Reading a minibinder interface on a bacterial VRR-NUC domain protein

The target is a bacterial VRR-NUC domain-containing protein, and the sequence used here may be just one domain of it.

Target sequence: MRRLRLKTARKQWWRKPLVQFGRHALPAELVVLAVELRSAESGVWLNSRGLASGVADLIPDKSTASGFRTQRIALPEFVASTLRLIYRASGLRRGCPDLVIWSEKAVRLVEVKCPHWDKPSPEQKRFMRFAAKTGVRTRVVEWEFQNGAS

The binder is a helical miniprotein of 78 residues.

Starting design: SLADDIEAKSGKKAYRLLKRIAKKYPEHRKRIDKFLKANKIKPDENGDLTALQTHQVKLHLLMIAYEDDSLFDGIPDD

In silico complex, binder last:
């Protein structure tokens, strides 16, 4: 498996390590979302609640500790229905991957991990197994900091 | 910062920015028009987008900026 090598951003928010994105700093999950999108697709970075129908839309907000806030948005019904089907089939109440990406008729799921810090939880592994059984593609995107490594 | 500016925009401003990029760069117009059509993104009579449409447009702008942020040079709103 090939890992994305991401540079530490010059500007850091304290909630999560930020990575370089051109001349900008973003959370790794949002960078991976932007990299993973195809031209007609859309997607979201979900918060960790699993059953939320919306969504960490990241709006800059200096008044918060993280420097941004979330806005709840409703997912398209076919996307929400797909996620509900997987939760029902798996018996889970949490474990959806970080990224939900869709086109007109298809949903795919992407888990974002930095292997140094993070491993898929048992719930995430189970969720992805049941997603695959329902015909929903899943992918794990691993990333690492490109710090002084040669 | 471009990413911060994109995230701070209203849906109306984000939509206009995306359309300005499509107008200035014919090589990007086809994919932008395809994106808008595929996601049924149309401003209402006041030029406003829904919350979902706003998110989708901002995300598409971030995708474009990741590929080549110089496409935003000389386009209003900085």

The site includes a greasy helical face (target L30, L33, A34 and V35), strands bearing target F21, H24, S42, G43, D57, P60 and W102, and loops bearing target R23, L37, A40, I73 and P76. The binder approaches with helices 1, 3 and 4 and the loops near its two ends.

All structures here are computed, and effects on binding are inferred from those models rather than measured. Each mutant is compared with the template, the best design so far, and replacements always refer to the binder.

1. What does D4S, in helix 1, do to the starting design? Result: The calculation is essentially indifferent, so the template stays. The aspartate has no steady contact with the target, and the serine only grazes target P60 and F68. Binder Y66 picks up target V31, to no evident benefit.

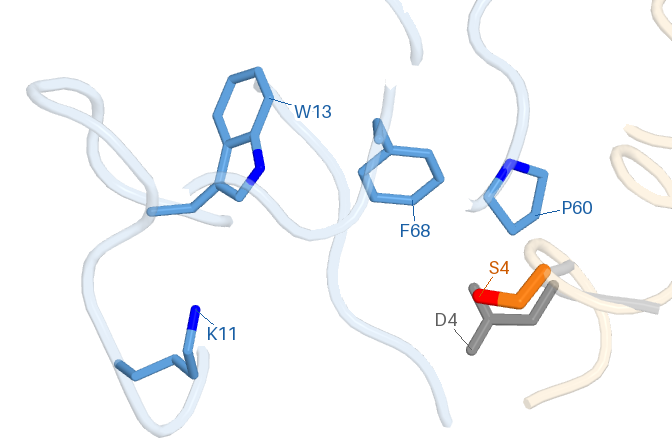
D4S near target P60 and F68, with the old side chain gray, the new one orange and target residues blue, as in all the close-ups. The close-ups each come from a single predicted structure, whose polar contacts are dashed; the discussion ignores those that don't recur across predictions.

2. How does Q56E/H60N, a pair in helix 4, fare? Result: It brings a large predicted loss. In the template, Q56 rests against target S42 and H60 brushes target S39. The mutant cannot be placed with confidence. A new negative charge beside the serine may be unwelcome, but either replacement could be responsible.

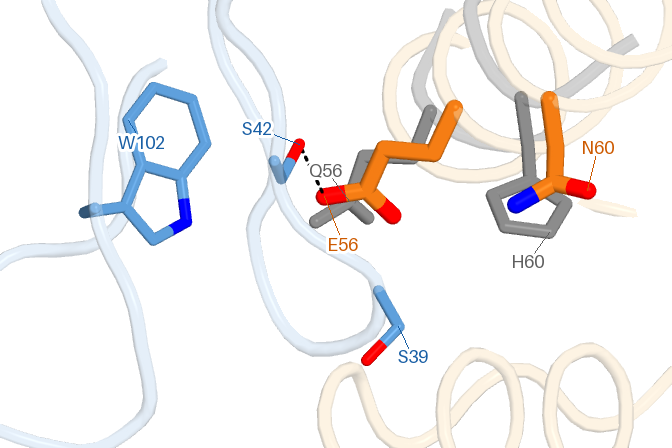
Q56E/H60N with target S39, S42 and W102.

3. What happens with E7L in helix 1? Result: A predicted gain makes this the new template. The glutamate only skims target I59 and P60, whereas leucine packs against target P60 and F68. These nonpolar rings probably suit a hydrocarbon better than a charge. Binder S1 also gains target H24, and binder L62 gains target F21.

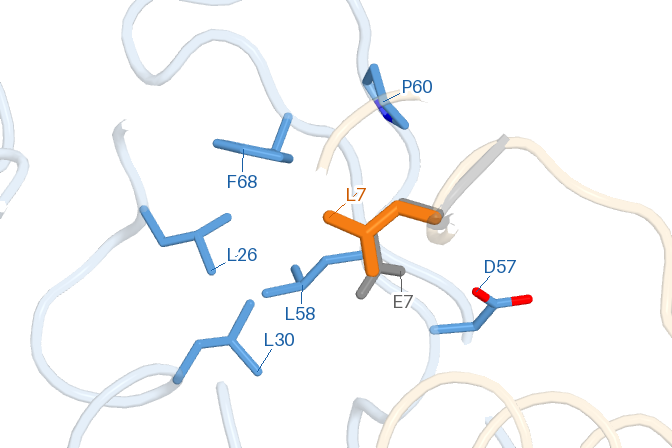
E7L among target L26, L30, P60 and F68.

4. Does L62N, in helix 4, help or hurt? Result: It is strongly disfavored by the calculation. The leucine lies against target F21, and with asparagine no reliable pose emerges. An amide is likely a poor partner for that aromatic ring, which cannot replace the hydrogen bonds it makes with water.

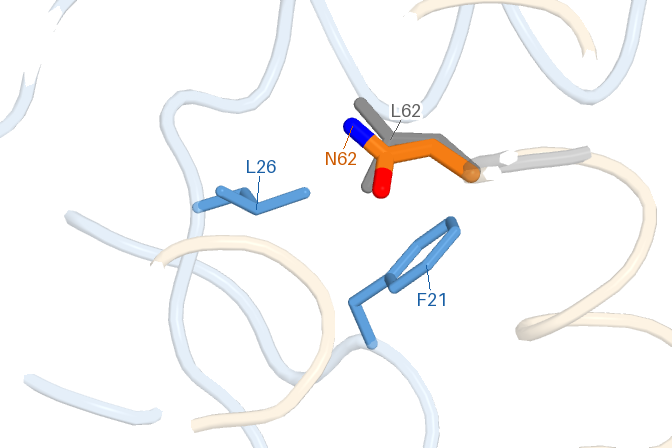
L62N, laid onto the template's pose, beside target F21 and L26.

5. What about L7Y/F35M, in helices 1 and 3? Result: The predicted loss is large. Tyrosine keeps target P60 but loses target F68, while position 35 trades a faint touch on target A40 and E41 for one on target S39. Binder S1 leaves target H24, and binder N39 loses its hydrogen bond to the target A40 backbone. The ring may fit poorly, though its effect is not isolated.

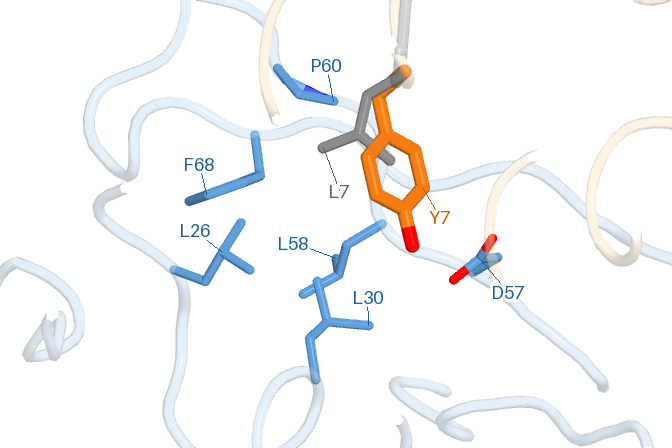
L7Y with target L30, P60 and F68.

6. How does helix 4 respond to L52Q/H55I? Result: The calculation heavily disfavors the pair. Binder L52 packs against target I73, P76 and W102, while H55 hydrogen-bonds to the backbone of target G43 and A56. The mutant has no trustworthy pose. It puts a polar group on a greasy patch and removes a hydrogen-bonding side chain, and either could be costly.

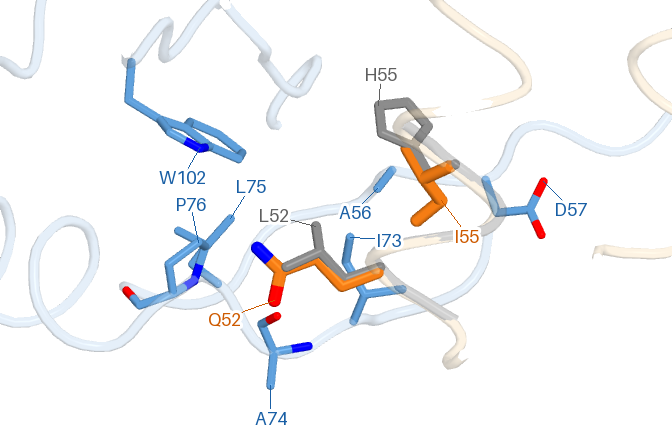
L52Q/H55I, laid onto the template's pose, with target A56, I73, P76 and W102.

7. What follows from A3T/L59Q, in helices 1 and 4? Result: Another large predicted loss. Binder A3 sits against target H24 and L26, and L59 nestles against target L33, L37 and G43. The mutant's placement is uncertain. Burying glutamine among leucines seems the likelier problem, but threonine could also crowd position 3.

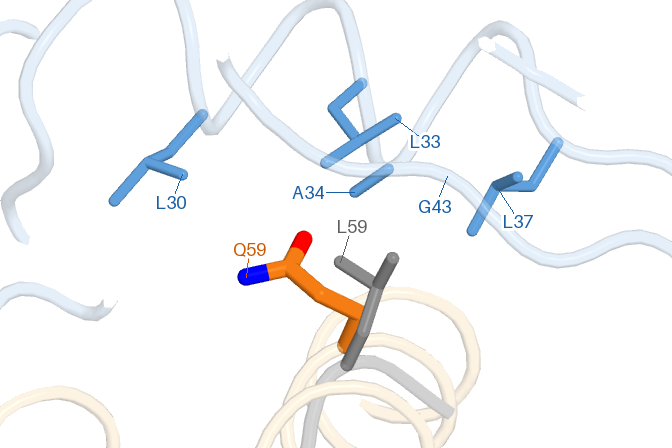
L59Q among target L30, L33, L37 and G43.

8. How is A38V/H55N, in helices 3 and 4, received? Result: It is disfavored by the calculation. Valine contacts target E104 just as alanine does. Asparagine keeps the hydrogen bond to the target G43 backbone and packs on target D57 and I73, but loses the bond to target A56. Binder K34 and L62 also lose target A40 and F21, respectively. Asparagine may be only a partial substitute for histidine, although valine could share the blame.

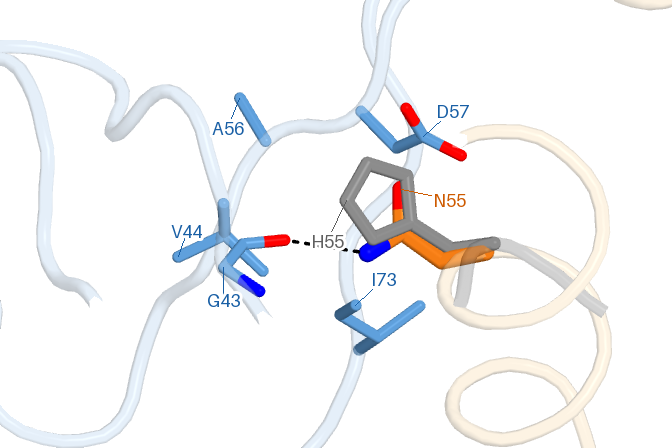
H55N with target G43, A56, D57 and I73.

9. What does L7Y/H55G do? Result: Predicted binding falls sharply. No dependable pose is found, so the new contacts are unknown. Glycine removes the side chain that bonds to the target backbone and tends to loosen a helix. Tyrosine also displaces the leucine from target P60 and F68, so the two effects cannot be separated.

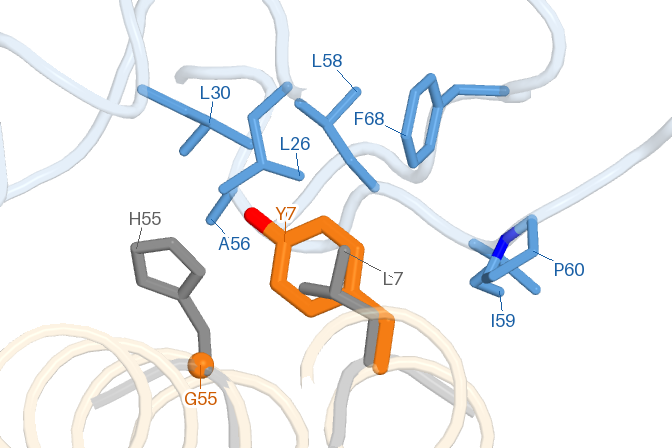
L7Y/H55G, laid onto the template's pose, with target A56, P60 and F68.

10. Does S1T, at the binder's N-terminus, matter? Result: The prediction is practically unchanged, and the template is kept. Serine and threonine both lean on target H24, so the extra methyl group appears to add little.

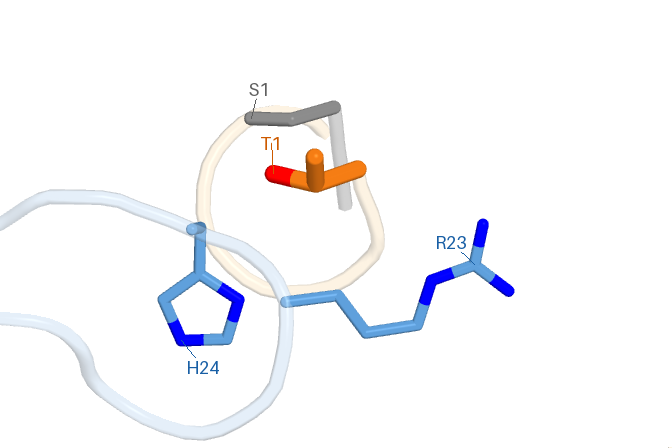
S1T beside target R23 and H24.

11. What comes of D4S/Y66I, in helices 1 and 4? Result: The calculation favors this mutant, which becomes the template. Isoleucine keeps the tyrosine's contact with target F21 and exchanges target V35 for V31. Position 4 remains marginal, and binder S1 loses its packing on target H24. Since D4S alone was neutral in the starting design, Y66I is the likelier source, perhaps because a compact aliphatic group fits this greasy surface better.

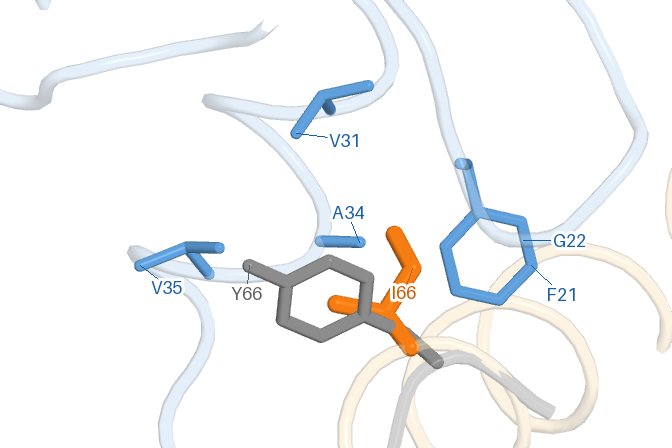
Y66I with target F21, V31, A34 and V35.

12. And S1M/A65M, at the N-terminus and in helix 4? Result: This is a predicted gain, and both replacements enter the template. Alanine 65 scarcely reaches target F21, but methionine packs against target H24. The backbone of binder A3 gains a hydrogen bond to that histidine, while binder M63 loses target A34. M1 only brushes target R23 and H24, so the contacts point toward position 65 without proving it.

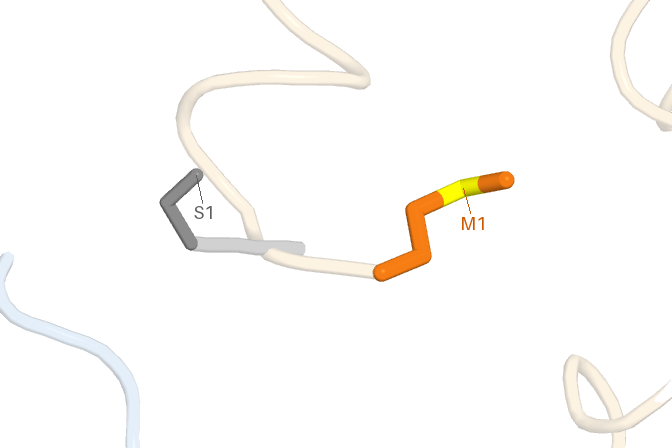
S1M, with the old binder laid onto the new pose and no target residue close enough to draw.

13. What is the effect of M65A/D69P, in helix 4 and the loop after it? Result: A predicted loss. Binder D69 forms a salt bridge with target R23 and a hydrogen bond with target H24, whereas proline merely rests on the arginine. Position 65 swaps packing on target H24 for a backbone hydrogen bond to it, and binder L62 loses target L30. Either the missing charge or the shorter side chain could account for the loss.

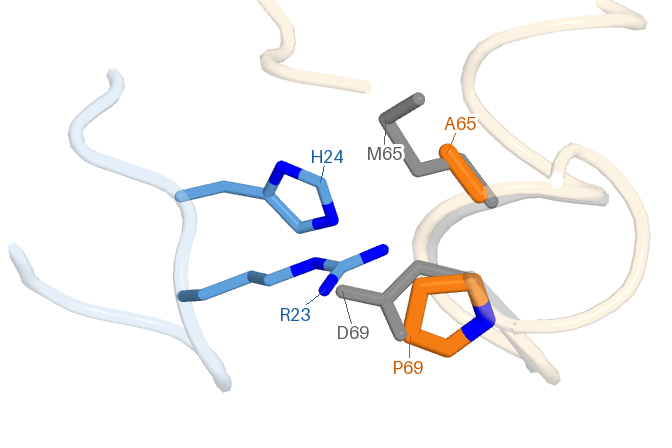
M65A/D69P with target R23 and H24.

14. How does L52F, in helix 4, turn out? Result: It is strongly disfavored by the calculation. Phenylalanine contacts target P76 and W102 just as leucine does. Elsewhere, binder H60 gains target S39 and binder A38 loses target E104. These contacts hardly explain so large a loss, though the rigid ring may shift the helix.

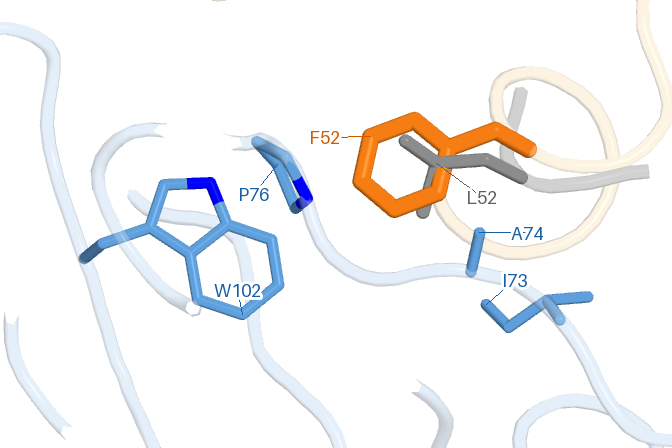
L52F with target I73, P76 and W102.

15. What does M65A/I66A do to helix 4? Result: The calculation gives a large predicted loss. Position 65 leaves target H24 and has no steady partner. Alanine 66 still touches target F21, but presumably covers much less of it. Together the replacements strip nonpolar bulk from this end of the interface.

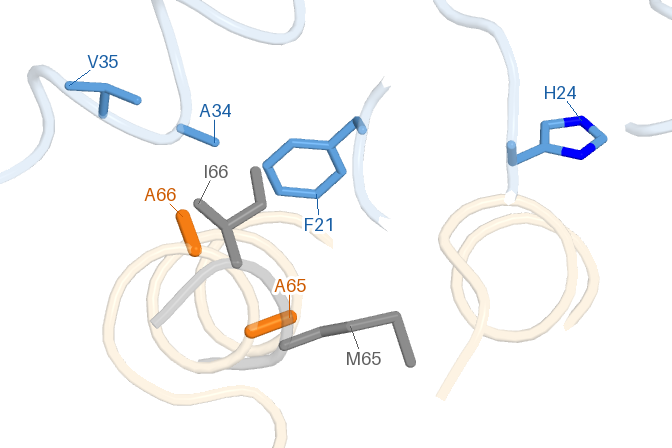
M65A/I66A with target F21, H24, A34 and V35.

16. Where does L7F/Q56N, in helices 1 and 4, land? Result: It is disfavored by the calculation. Leucine 7 now packs on target L30 and P60, and phenylalanine keeps only P60. Asparagine preserves the glutamine's hydrogen bond to target S42 but not its packing. Other contacts rearrange, with binder M63 losing target L37 and binder L62 gaining target A34. A poor aromatic fit would agree with the L7Y mutants, but the shorter amide may contribute.

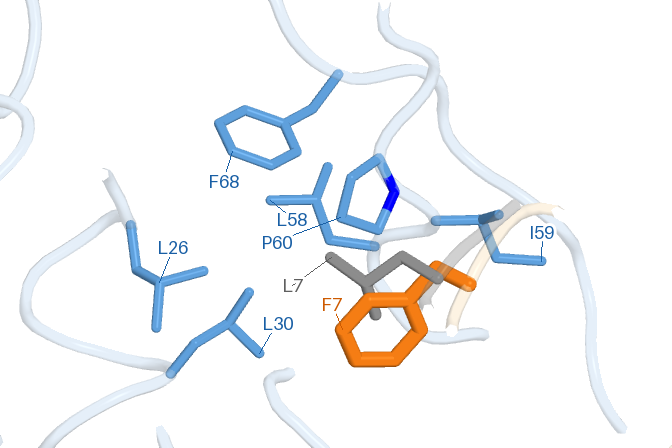
L7F with target L26, L30, P60 and F68.

17. What does D69P do by itself? Result: It gives a predicted loss. The salt bridge to target R23 and the hydrogen bond to target H24 disappear, and proline finds no steady contact. Binder I66 gains target V35, apparently without compensating. This replacement alone could therefore explain the loss in mutant 13.

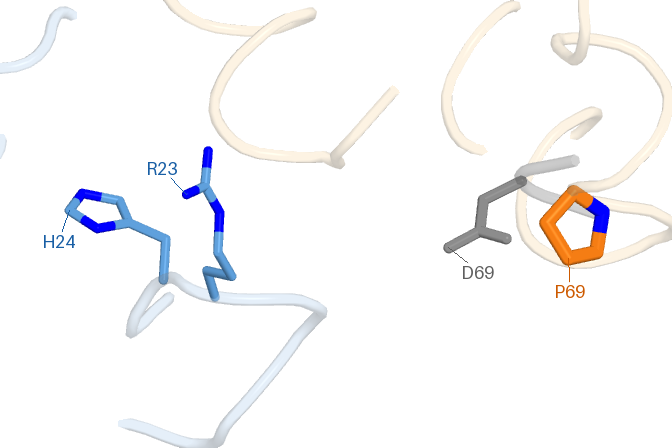
D69P beside target R23 and H24.

The best design overall is mutant 12, which carries S1M/D4S/E7L/A65M/Y66I relative to the start. It has a confidently modelled interface and represents a large predicted gain.

Final design: MLASDILAKSGKKAYRLLKRIAKKYPEHRKRIDKFLKANKIKPDENGDLTALQTHQVKLHLLMIMIEDDSLFDGIPDD

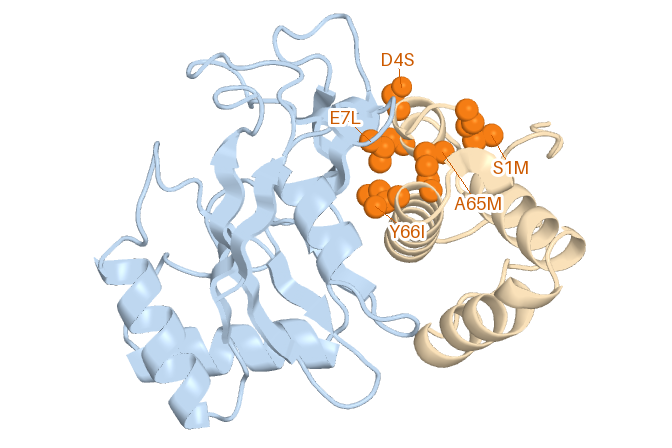
The final complex, with the target pale blue, the binder pale orange and side chains that differ from the start as orange spheres.

The predictions favor a binder that presents aliphatic side chains along helix 4: L52 on target P76 and W102, L59 on target L33 and L37, L62 near target L30 and F21, M65 on target H24, and I66 on target F21. Helix 1 adds L7 against target P60, with neighboring target L30. Positions 1 and 4 tolerate the small changes tried.

Among polar contacts, the calculation favors keeping binder H55 for hydrogen bonds to the target G43 backbone and D57, Q56 against target S42, and an acidic D69 facing target R23 and H24.

The clearest things to avoid, each tested alone, are glutamate at binder position 7, phenylalanine at 52, asparagine at 62 and proline at 69. Aromatic rings at 7, glutamine at 52 or 59, replacements of H55 or Q56, and alanines at both 65 and 66 also accompany predicted losses, but only in double mutants, so those warnings are less certain.